# Side-chain changes in a minibinder for nuclear transcription factor Y

The target is a nuclear transcription factor Y protein from rosids.

Target sequence: MNDEGDKTLPIANVGRIMKQNLPPNAKISKESKQLMQECATEFISFVTGEASDKCHKENRKTVNGDDICWALCSLGFDNYAEAIGRYLYKFRQAELIRINQNKLHETAKDKFEEDATNPSTKHSSHR

Starting minibinder: MPLTVDQMAEIAEVIAERVRSGKSEEAKEKSAKDLKRLSKKFGVSLEEVEEAAAKSMEMAFEIGFERYSN

This is the structural model for those sequences.
């Protein structure tokens, strides 16, 4: 309630991302920053809402990248799919690197433990 | 010449209005017309306007997903 930020993204993060993506000499007015904050908040909320609706209709709880792509096409942003696809690809690659690093550490450290605990980890995935 | 921040903000506003208007074909057509109009207004190709729109959406995803990525 006291945090309108539940619907709006932090303005400091908006400013930082804009500076990272715009020419270094670009002047970012307070109005442009606020407009970008509003646009980004609404865009993400709407796209994830559409993806969540699809996910719910399919009796799934976790929105995936296919749901996001479907939502973008459903909203008519398929013309921009290449740029968004590049971002989703970077995001997926960073996630895979994180998973592989965890696997390498676990494999090198916990080979015996993994053999012994694989049946018990079934309970975690059950939930 | 690169688009100014104010010009990119106008493009982002077209995208946001499109998002607010939902999935209708009328909203899609209006958005496409508005981007073409901005292309002529700014003196740049439609491809440059569409690139700026894509950049705006890419920034929106980066901003929105940063909360989850740390």
């Amino acid at each position: 309630m006291n945090d309108e930020g539940d619907k709006t993204l932090p303005i400091a993060n908006v400013g930082r991302i804009m500076k990272q993506n715009l020419p270094p000499n670009a002047k970012i007015s307070k109005e442009s920053k606020q407009l970008m904050q509003e646009c980004a908040t609404e865009f993400i909320s709407f796209v994830t809402g559409e993806a969540s609706d699809k996910c719910h209709k399919e009796n799934r709880k976790t929105v995936n990248g296919d749901d996001i792509c479907w939502a973008l096409c459903s909203l008519g942003f398929d013309n921009y799919a290449e740029a968004i696809g590049r971002y989703l690809y970077k995001f997926r690659q960073a996630e895979l690197i994180r998973i592989n690093q965890n696997k390498l550490h676990e494999t090198a450290k916990d080979k015996f433990e993994e053999d012994a605990t694989n049946p018990s980890t079934k309970h975690s995935s059950h939930r | 010449m690169p688009l100014t921040v104010d010009q990119m903000a106008e493009i982002a506003e077209v995208i946001a209005e499109r998002v607010r208007s939902g999935k209708s074909e009328e909203a899609k057509e209006k958005s496409a017309k508005d981007l073409k109009r901005l292309s002529k207004k700014f003196g740049v190709s439609l491809e440059e306007v569409e690139e700026a729109a894509a950049k705006s959406m890419e920034m929106a995803f980066e901003i929105g997903f940063e909360r989850y990525s740390n």

All structures here are models, and the binding effects estimated from them have not been tested experimentally.

## Binder helices 1 and 3

The first step, V5L+M57R, is predicted to weaken binding greatly. In the starting design, binder V5 touches target L22 and K27, while binder M57 sits among target F43, F77, Y80 and I84. The variant cannot be placed reliably, so its contacts are unknown. Burying a charged arginine in that hydrophobic cluster is a plausible cause, though V5L may contribute.

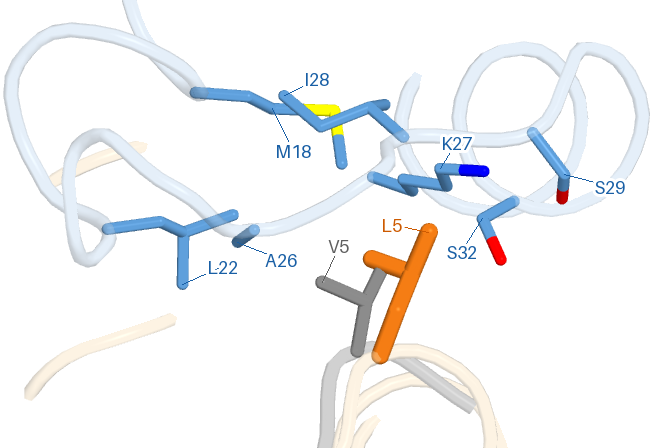
V5L overlaid on the earlier pose, with the old side chain gray, the new one orange, and target residues including L22 and K27 blue. Here and below, any dashes link polar atoms that lie close in one sampled model; a bond that most other predictions lack is treated as absent in the text.

A9Q+K55L leaves predicted affinity about the same. Binder Q9 reaches target L35 and hydrogen-bonds to S32, but binder L55 gives up the lysine's hydrogen bond to target N21. The gain and loss may cancel. The starting design remains the parent, meaning the best design so far, on which the next step builds.

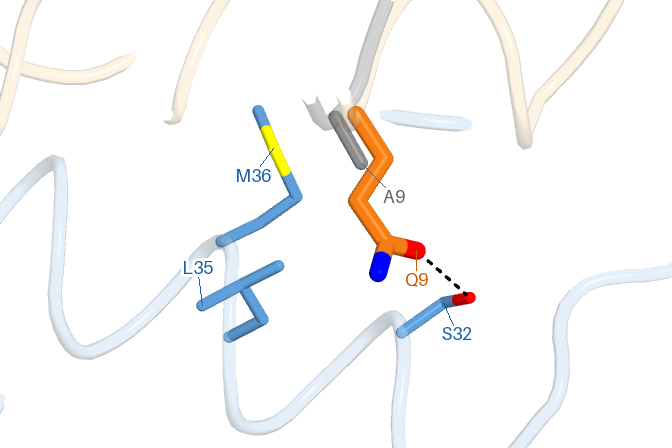
A9Q beside target S32, L35 and M36.

M57V+S69V is also neutral in silico and is not kept. Binder V57 loses target F77 but retains F43, Y80 and I84, and binder V69 finds no lasting partner. Position 57 apparently tolerates a smaller side chain that is still hydrophobic.

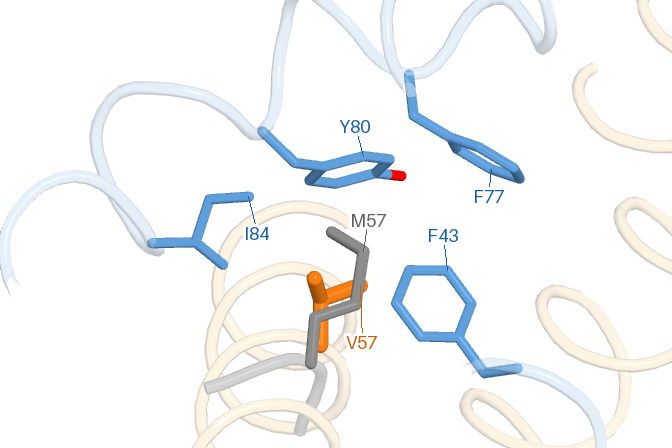
M57V among target F43, F77, Y80 and I84.

M59Q+F61V+E62H gives a poorer predicted binder. In the parent, F61 fills a hydrophobic pocket that includes target F43, I44, I68 and I84, while binder M59 and E62 both meet target I17 and N21. The variant has no dependable pose. Shrinking one nonpolar anchor and making another polar could each hurt, but the three substitutions cannot be separated.

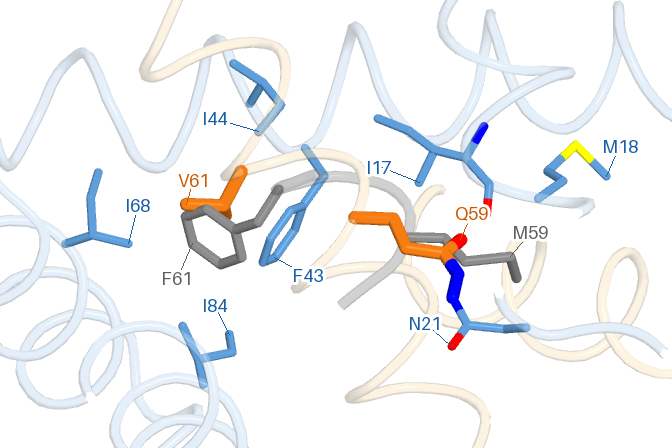
F61V and M59Q with target I17, M18, N21, F43, I44, I68 and I84.

V5A+M8L outperforms the parent in silico and is carried forward. Both positions leave target L22: binder A5 now meets target I28, and binder L8 meets target M36. Further along helix 1, A12 picks up target M36 and I15 picks up target F43, although binder K23 loses its salt bridge to target E50. The shorter side chains may let the helix settle better against this nonpolar surface.

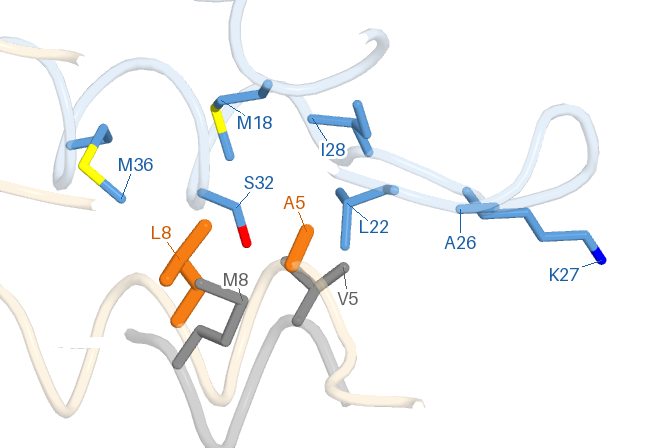
V5A and M8L near target L22, K27, I28 and M36.

## Around target F46 and F77

With V19A+S31F+R67I, predicted affinity increases, and all three substitutions join the parent. On helix 2, where serine had no regular partner, F31 lies against target F77 and Y80. Binder A19 keeps target F46 and trades F43 and F77 for E42, while binder position 67 moves from target K7 to L9. The added aromatic and aliphatic packing may outweigh the lost salt bridge between binder R20 and target E42, though no one substitution can take the credit.

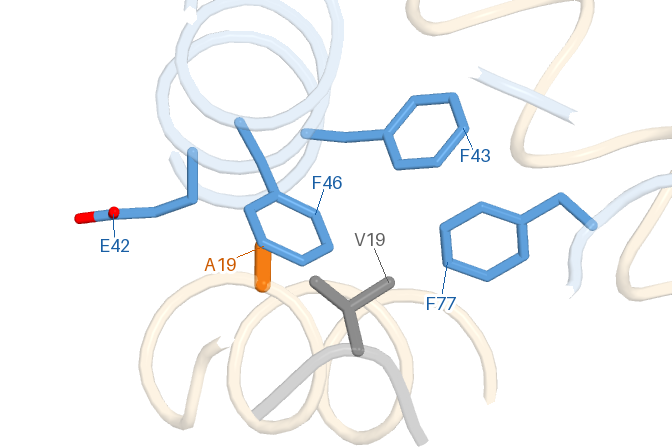
V19A with target E42, F43, F46 and F77.

R18K makes no appreciable computed difference, so arginine stays. Lysine preserves the hydrogen bond to the backbone of target L75 and the contact with F77, exchanging F46 for G76. Either long, positively charged donor seems to serve.

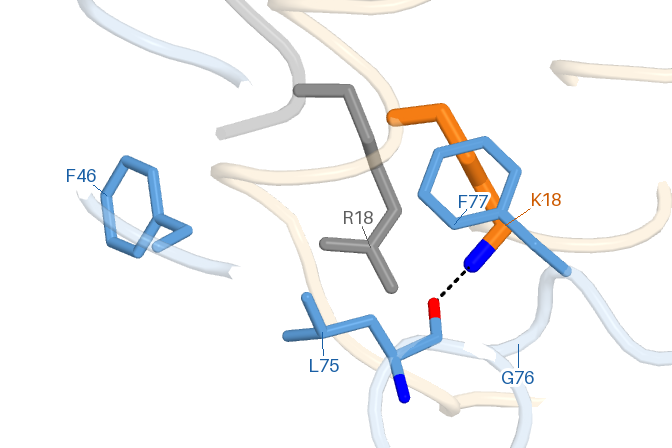
R18K beside target F46, L75, G76 and F77.

## The middle of helix 3 and its surroundings

R20H+M59W is computed to be strongly unfavorable. Binder M59 contacts target I17, M18, N21 and M36, whereas tryptophan loses M18 and M36 and meets Q20 instead. The rigid ring probably cannot enter the space that flexible methionine reaches. Binder H20 also all but lets go of target E42, which may add to the cost.

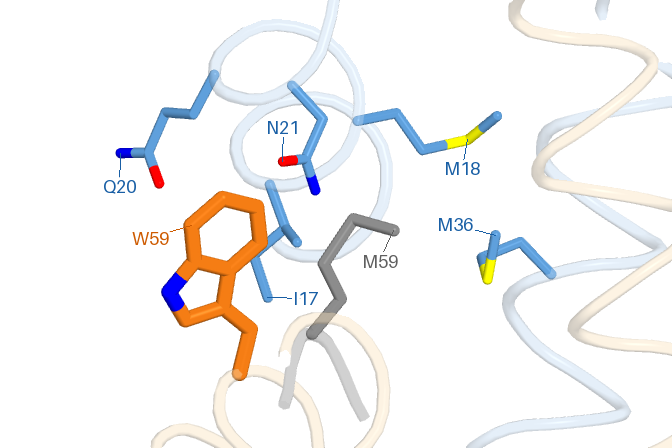
M59W with target I17, M18, Q20, N21 and M36.

A5W+E62Y underperforms in silico. Binder W5 adds target M18 and L22 to the existing I28 contact, while binder Y62 keeps target I17 but loses Y87 and the hydrogen bond to N21. Crowding at position 5 or the losses at 62 could be responsible. Touching more of the target with one residue does not guarantee a better fit.

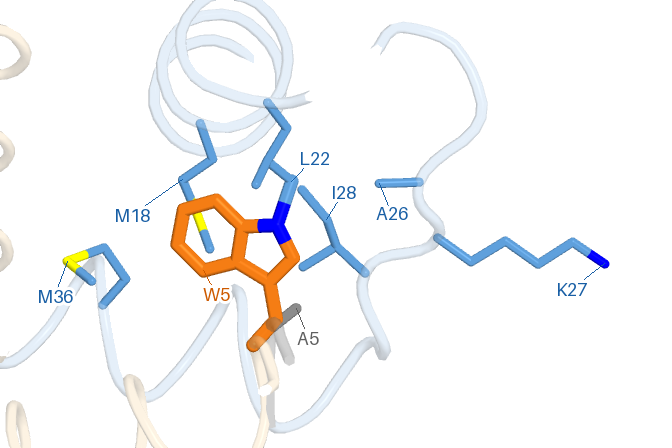
A5W near target M18, L22 and I28.

Predicted affinity decreases with G22F+F61G. Glycine has no side chain to fill the pocket of target F43, I44, V47, I68, I84 and L88, and the binder shifts position. Loop residue F22 gains target E50 and L75, but this probably cannot repay an empty pocket and a glycine that tends to destabilize helix 3.

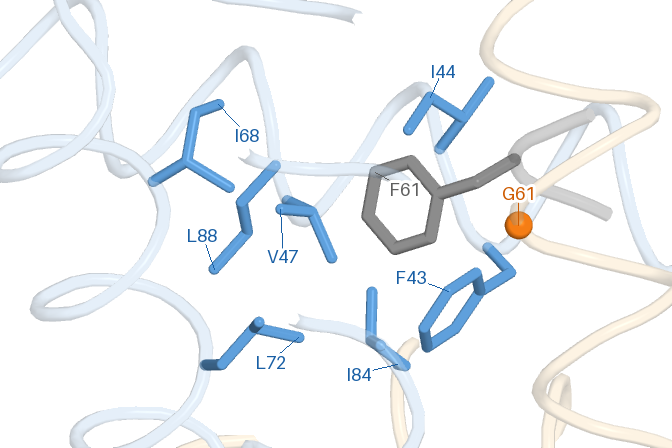
F61G amid target F43, I44, V47, I68, L72, I84 and L88.

A54I+K55L is predicted to strengthen binding and becomes the parent. Binder I54 holds target Y80 and extends to A83, while binder L55 rests against target N21 without a hydrogen bond. Because K55L was earlier part of a neutral pair, the fuller nonpolar packing at 54 is the likelier source, though it is not tested alone.

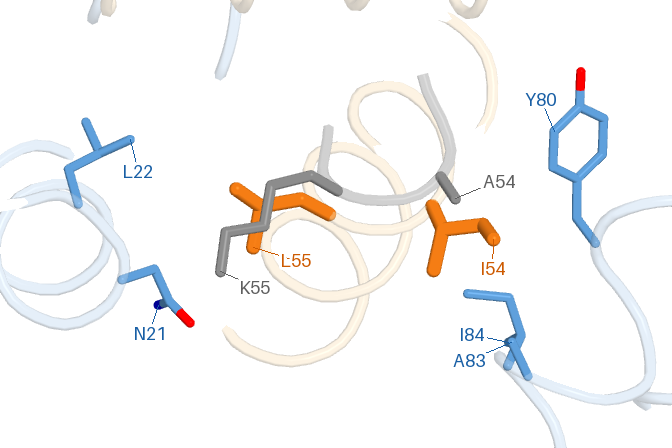
A54I and K55L with target N21, Y80 and A83.

L55R+M59F yields a much poorer predicted binder. Binder R55 only grazes target N21, and binder F59 keeps target I17 and N21 but loses M18 and M36. Tryptophan lost the same partners, which suggests that aromatic rings have the wrong shape for this site, although each came with a second substitution.

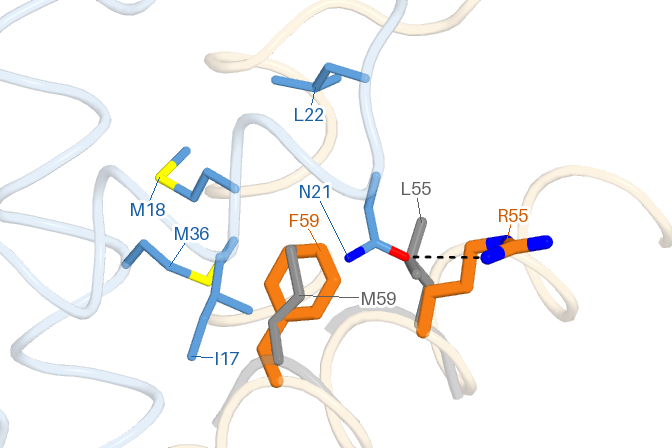
M59F and L55R near target I17, M18, N21 and M36.

I63R on its own sharply decreases predicted affinity. Binder I63 nestles among target L9, V14, I17, M36 and A40. Arginine retains only L9, and the binder moves on the target. This greasy pocket appears to offer nothing that could compensate a buried charge.

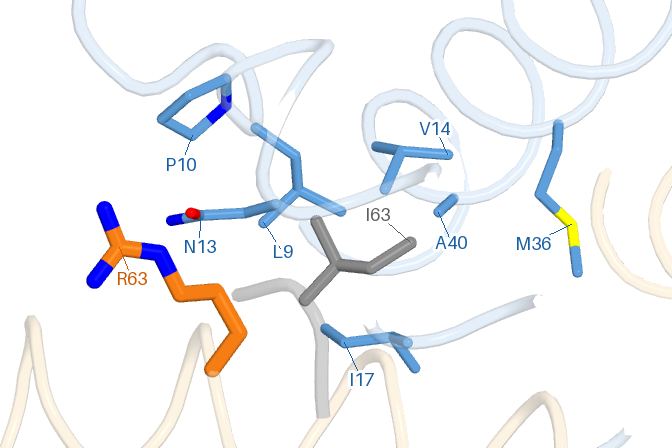
I63R with target L9, V14, I17, M36 and A40.

## The target's N-terminal loop and the C39 helix

I67N is computed to be unfavorable. The binder's isoleucine touches target T8 and L9, and asparagine keeps only L9. A polar amide is presumably a poorer partner for leucine, which supports a hydrophobic residue at 67.

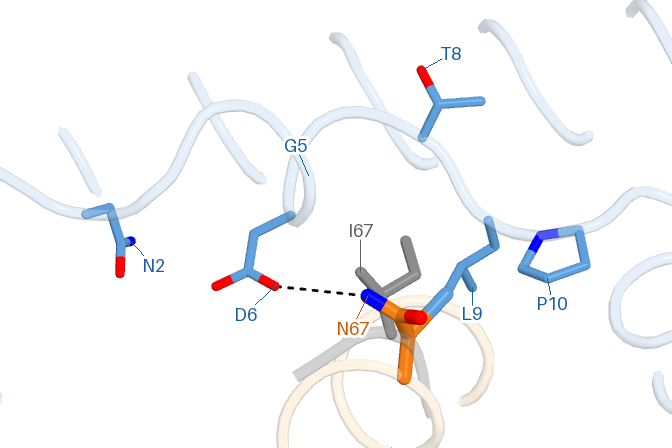
I67N beside target T8, L9 and P10.

A60M makes a better predicted binder and is retained. Alanine touched target A40 and I44, whereas methionine spans C39, A40 and F43. Helix 1 adjusts too, with I15 and A19 regaining target F77 while some other contacts lapse. There seems to be spare room at position 60 that a flexible, nonpolar side chain can fill.

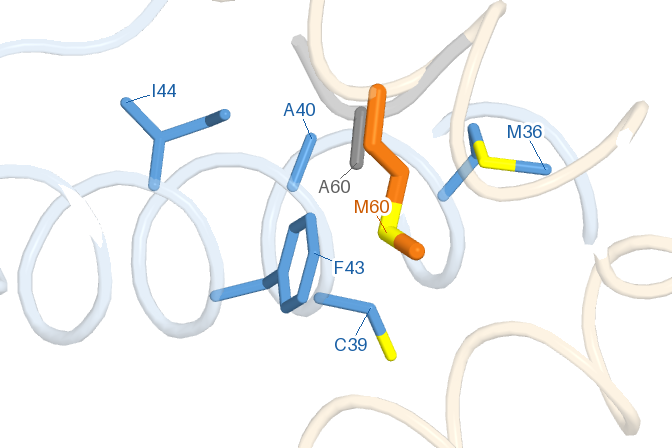
A60M with target C39, A40, F43 and I44.

E13L+A19W+E62F underperforms by a wide margin in silico. Binder position 13 switches from target C39 to L35, and binder F62 still meets target I17. Binder W19 adds target E42 and F43, but nearby I15 loses target F43 and R18 loses its hydrogen bond to the target L75 backbone. The bulky indole may displace its neighbors, though removing two negative charges could matter as well.

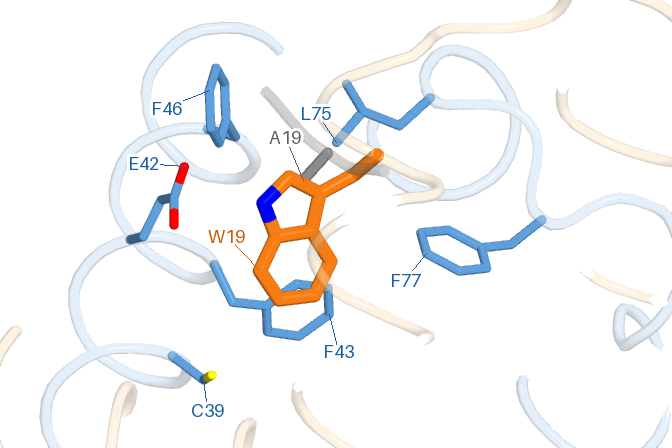
A19W among target E42, F43, F46 and F77.

## The two ends of the binder

E10K+E66V is predicted to weaken binding. Binder position 10 hardly reaches target L35 with either residue. Binder E66, however, forms a salt bridge with target R16 and lies against L9 and I17, all of which valine exchanges for a contact with target N13. The missing charge pair is the most apparent explanation.

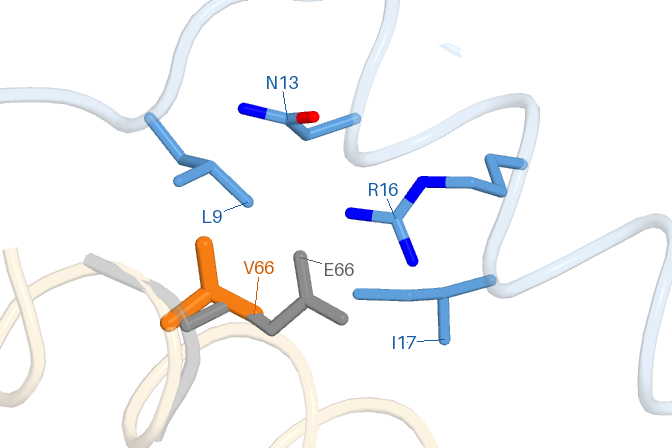
E66V with target L9, N13, R16 and I17.

For L8M+E58K+Y68F, predicted affinity decreases. Binder M8 loosens its contact with target L22. Binder K58 gains a hydrogen bond to target N21 but loses the backbone hydrogen bond with Y87, and the ring at binder position 68 moves from target I99 to I44. These mixed changes do not point to a clear cause.

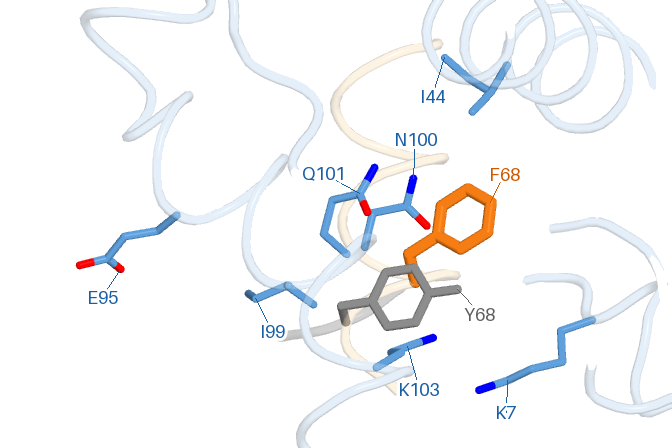
Y68F with target I44, E95 and I99.

A5Q+F65L is computed to be highly unfavorable. Binder Q5 brings a polar amide against nonpolar target M18, L22 and I28, while binder L65 keeps target F91 but no longer reaches E95. Either burying the amide or losing the aromatic surface could account for the result.

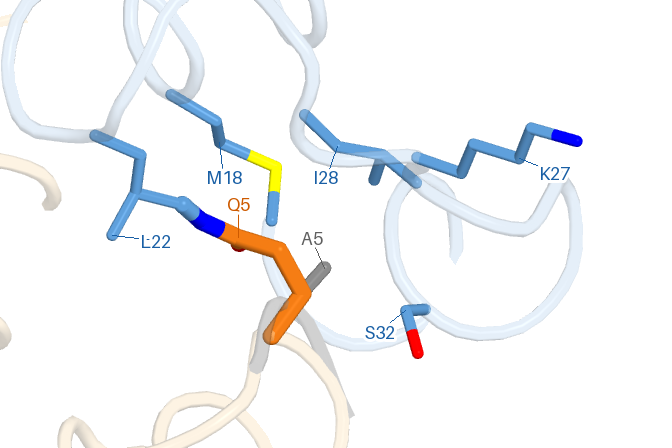
A5Q near target M18, L22 and I28.

## The whole interface

The best design carries V5A+M8L+V19A+S31F+A54I+K55L+A60M+R67I. It far outperforms the starting design in silico, and its interface is modeled with confidence.

Its sequence: MPLTADQLAEIAEVIAERARSGKSEEAKEKFAKDLKRLSKKFGVSLEEVEEAAILSMEMMFEIGFEIYSN

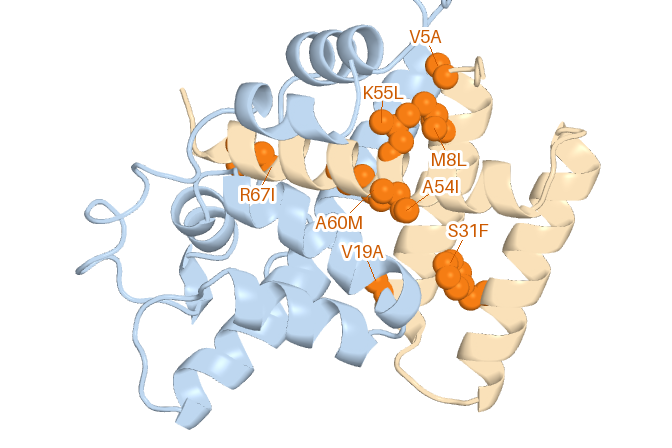
The final complex, with the target pale blue, the binder pale orange and side chains that differ from the start as orange spheres.

The predictions favor a hydrophobic face on binder helix 3 as the core of the interface. F61 fills the pocket around target I44, I68 and I84, and I63 fits among target L9, V14 and I17. Position 60 does better with methionine than alanine against target C39 and F43. Position 57 accepts methionine or valine, while 59 is best left as methionine among the residues tried. Around this core, the favored designs put F31 and I54 on target Y80, I67 on target L9 and F65 on target F91.

On helix 1, the predictions lean toward alanine at 5 and 19 and leucine at 8, although that evidence comes from combined substitutions. The polar contacts that look worth keeping are binder E66 with target R16, and arginine or lysine at binder position 18 with the backbone of target L75.

The modeled results argue against arginine at 63 and asparagine at 67, each tested alone. With less certainty, they also disfavor arginine at 57, a small residue at 61, aromatic rings at 59, and large side chains at 5 or 19.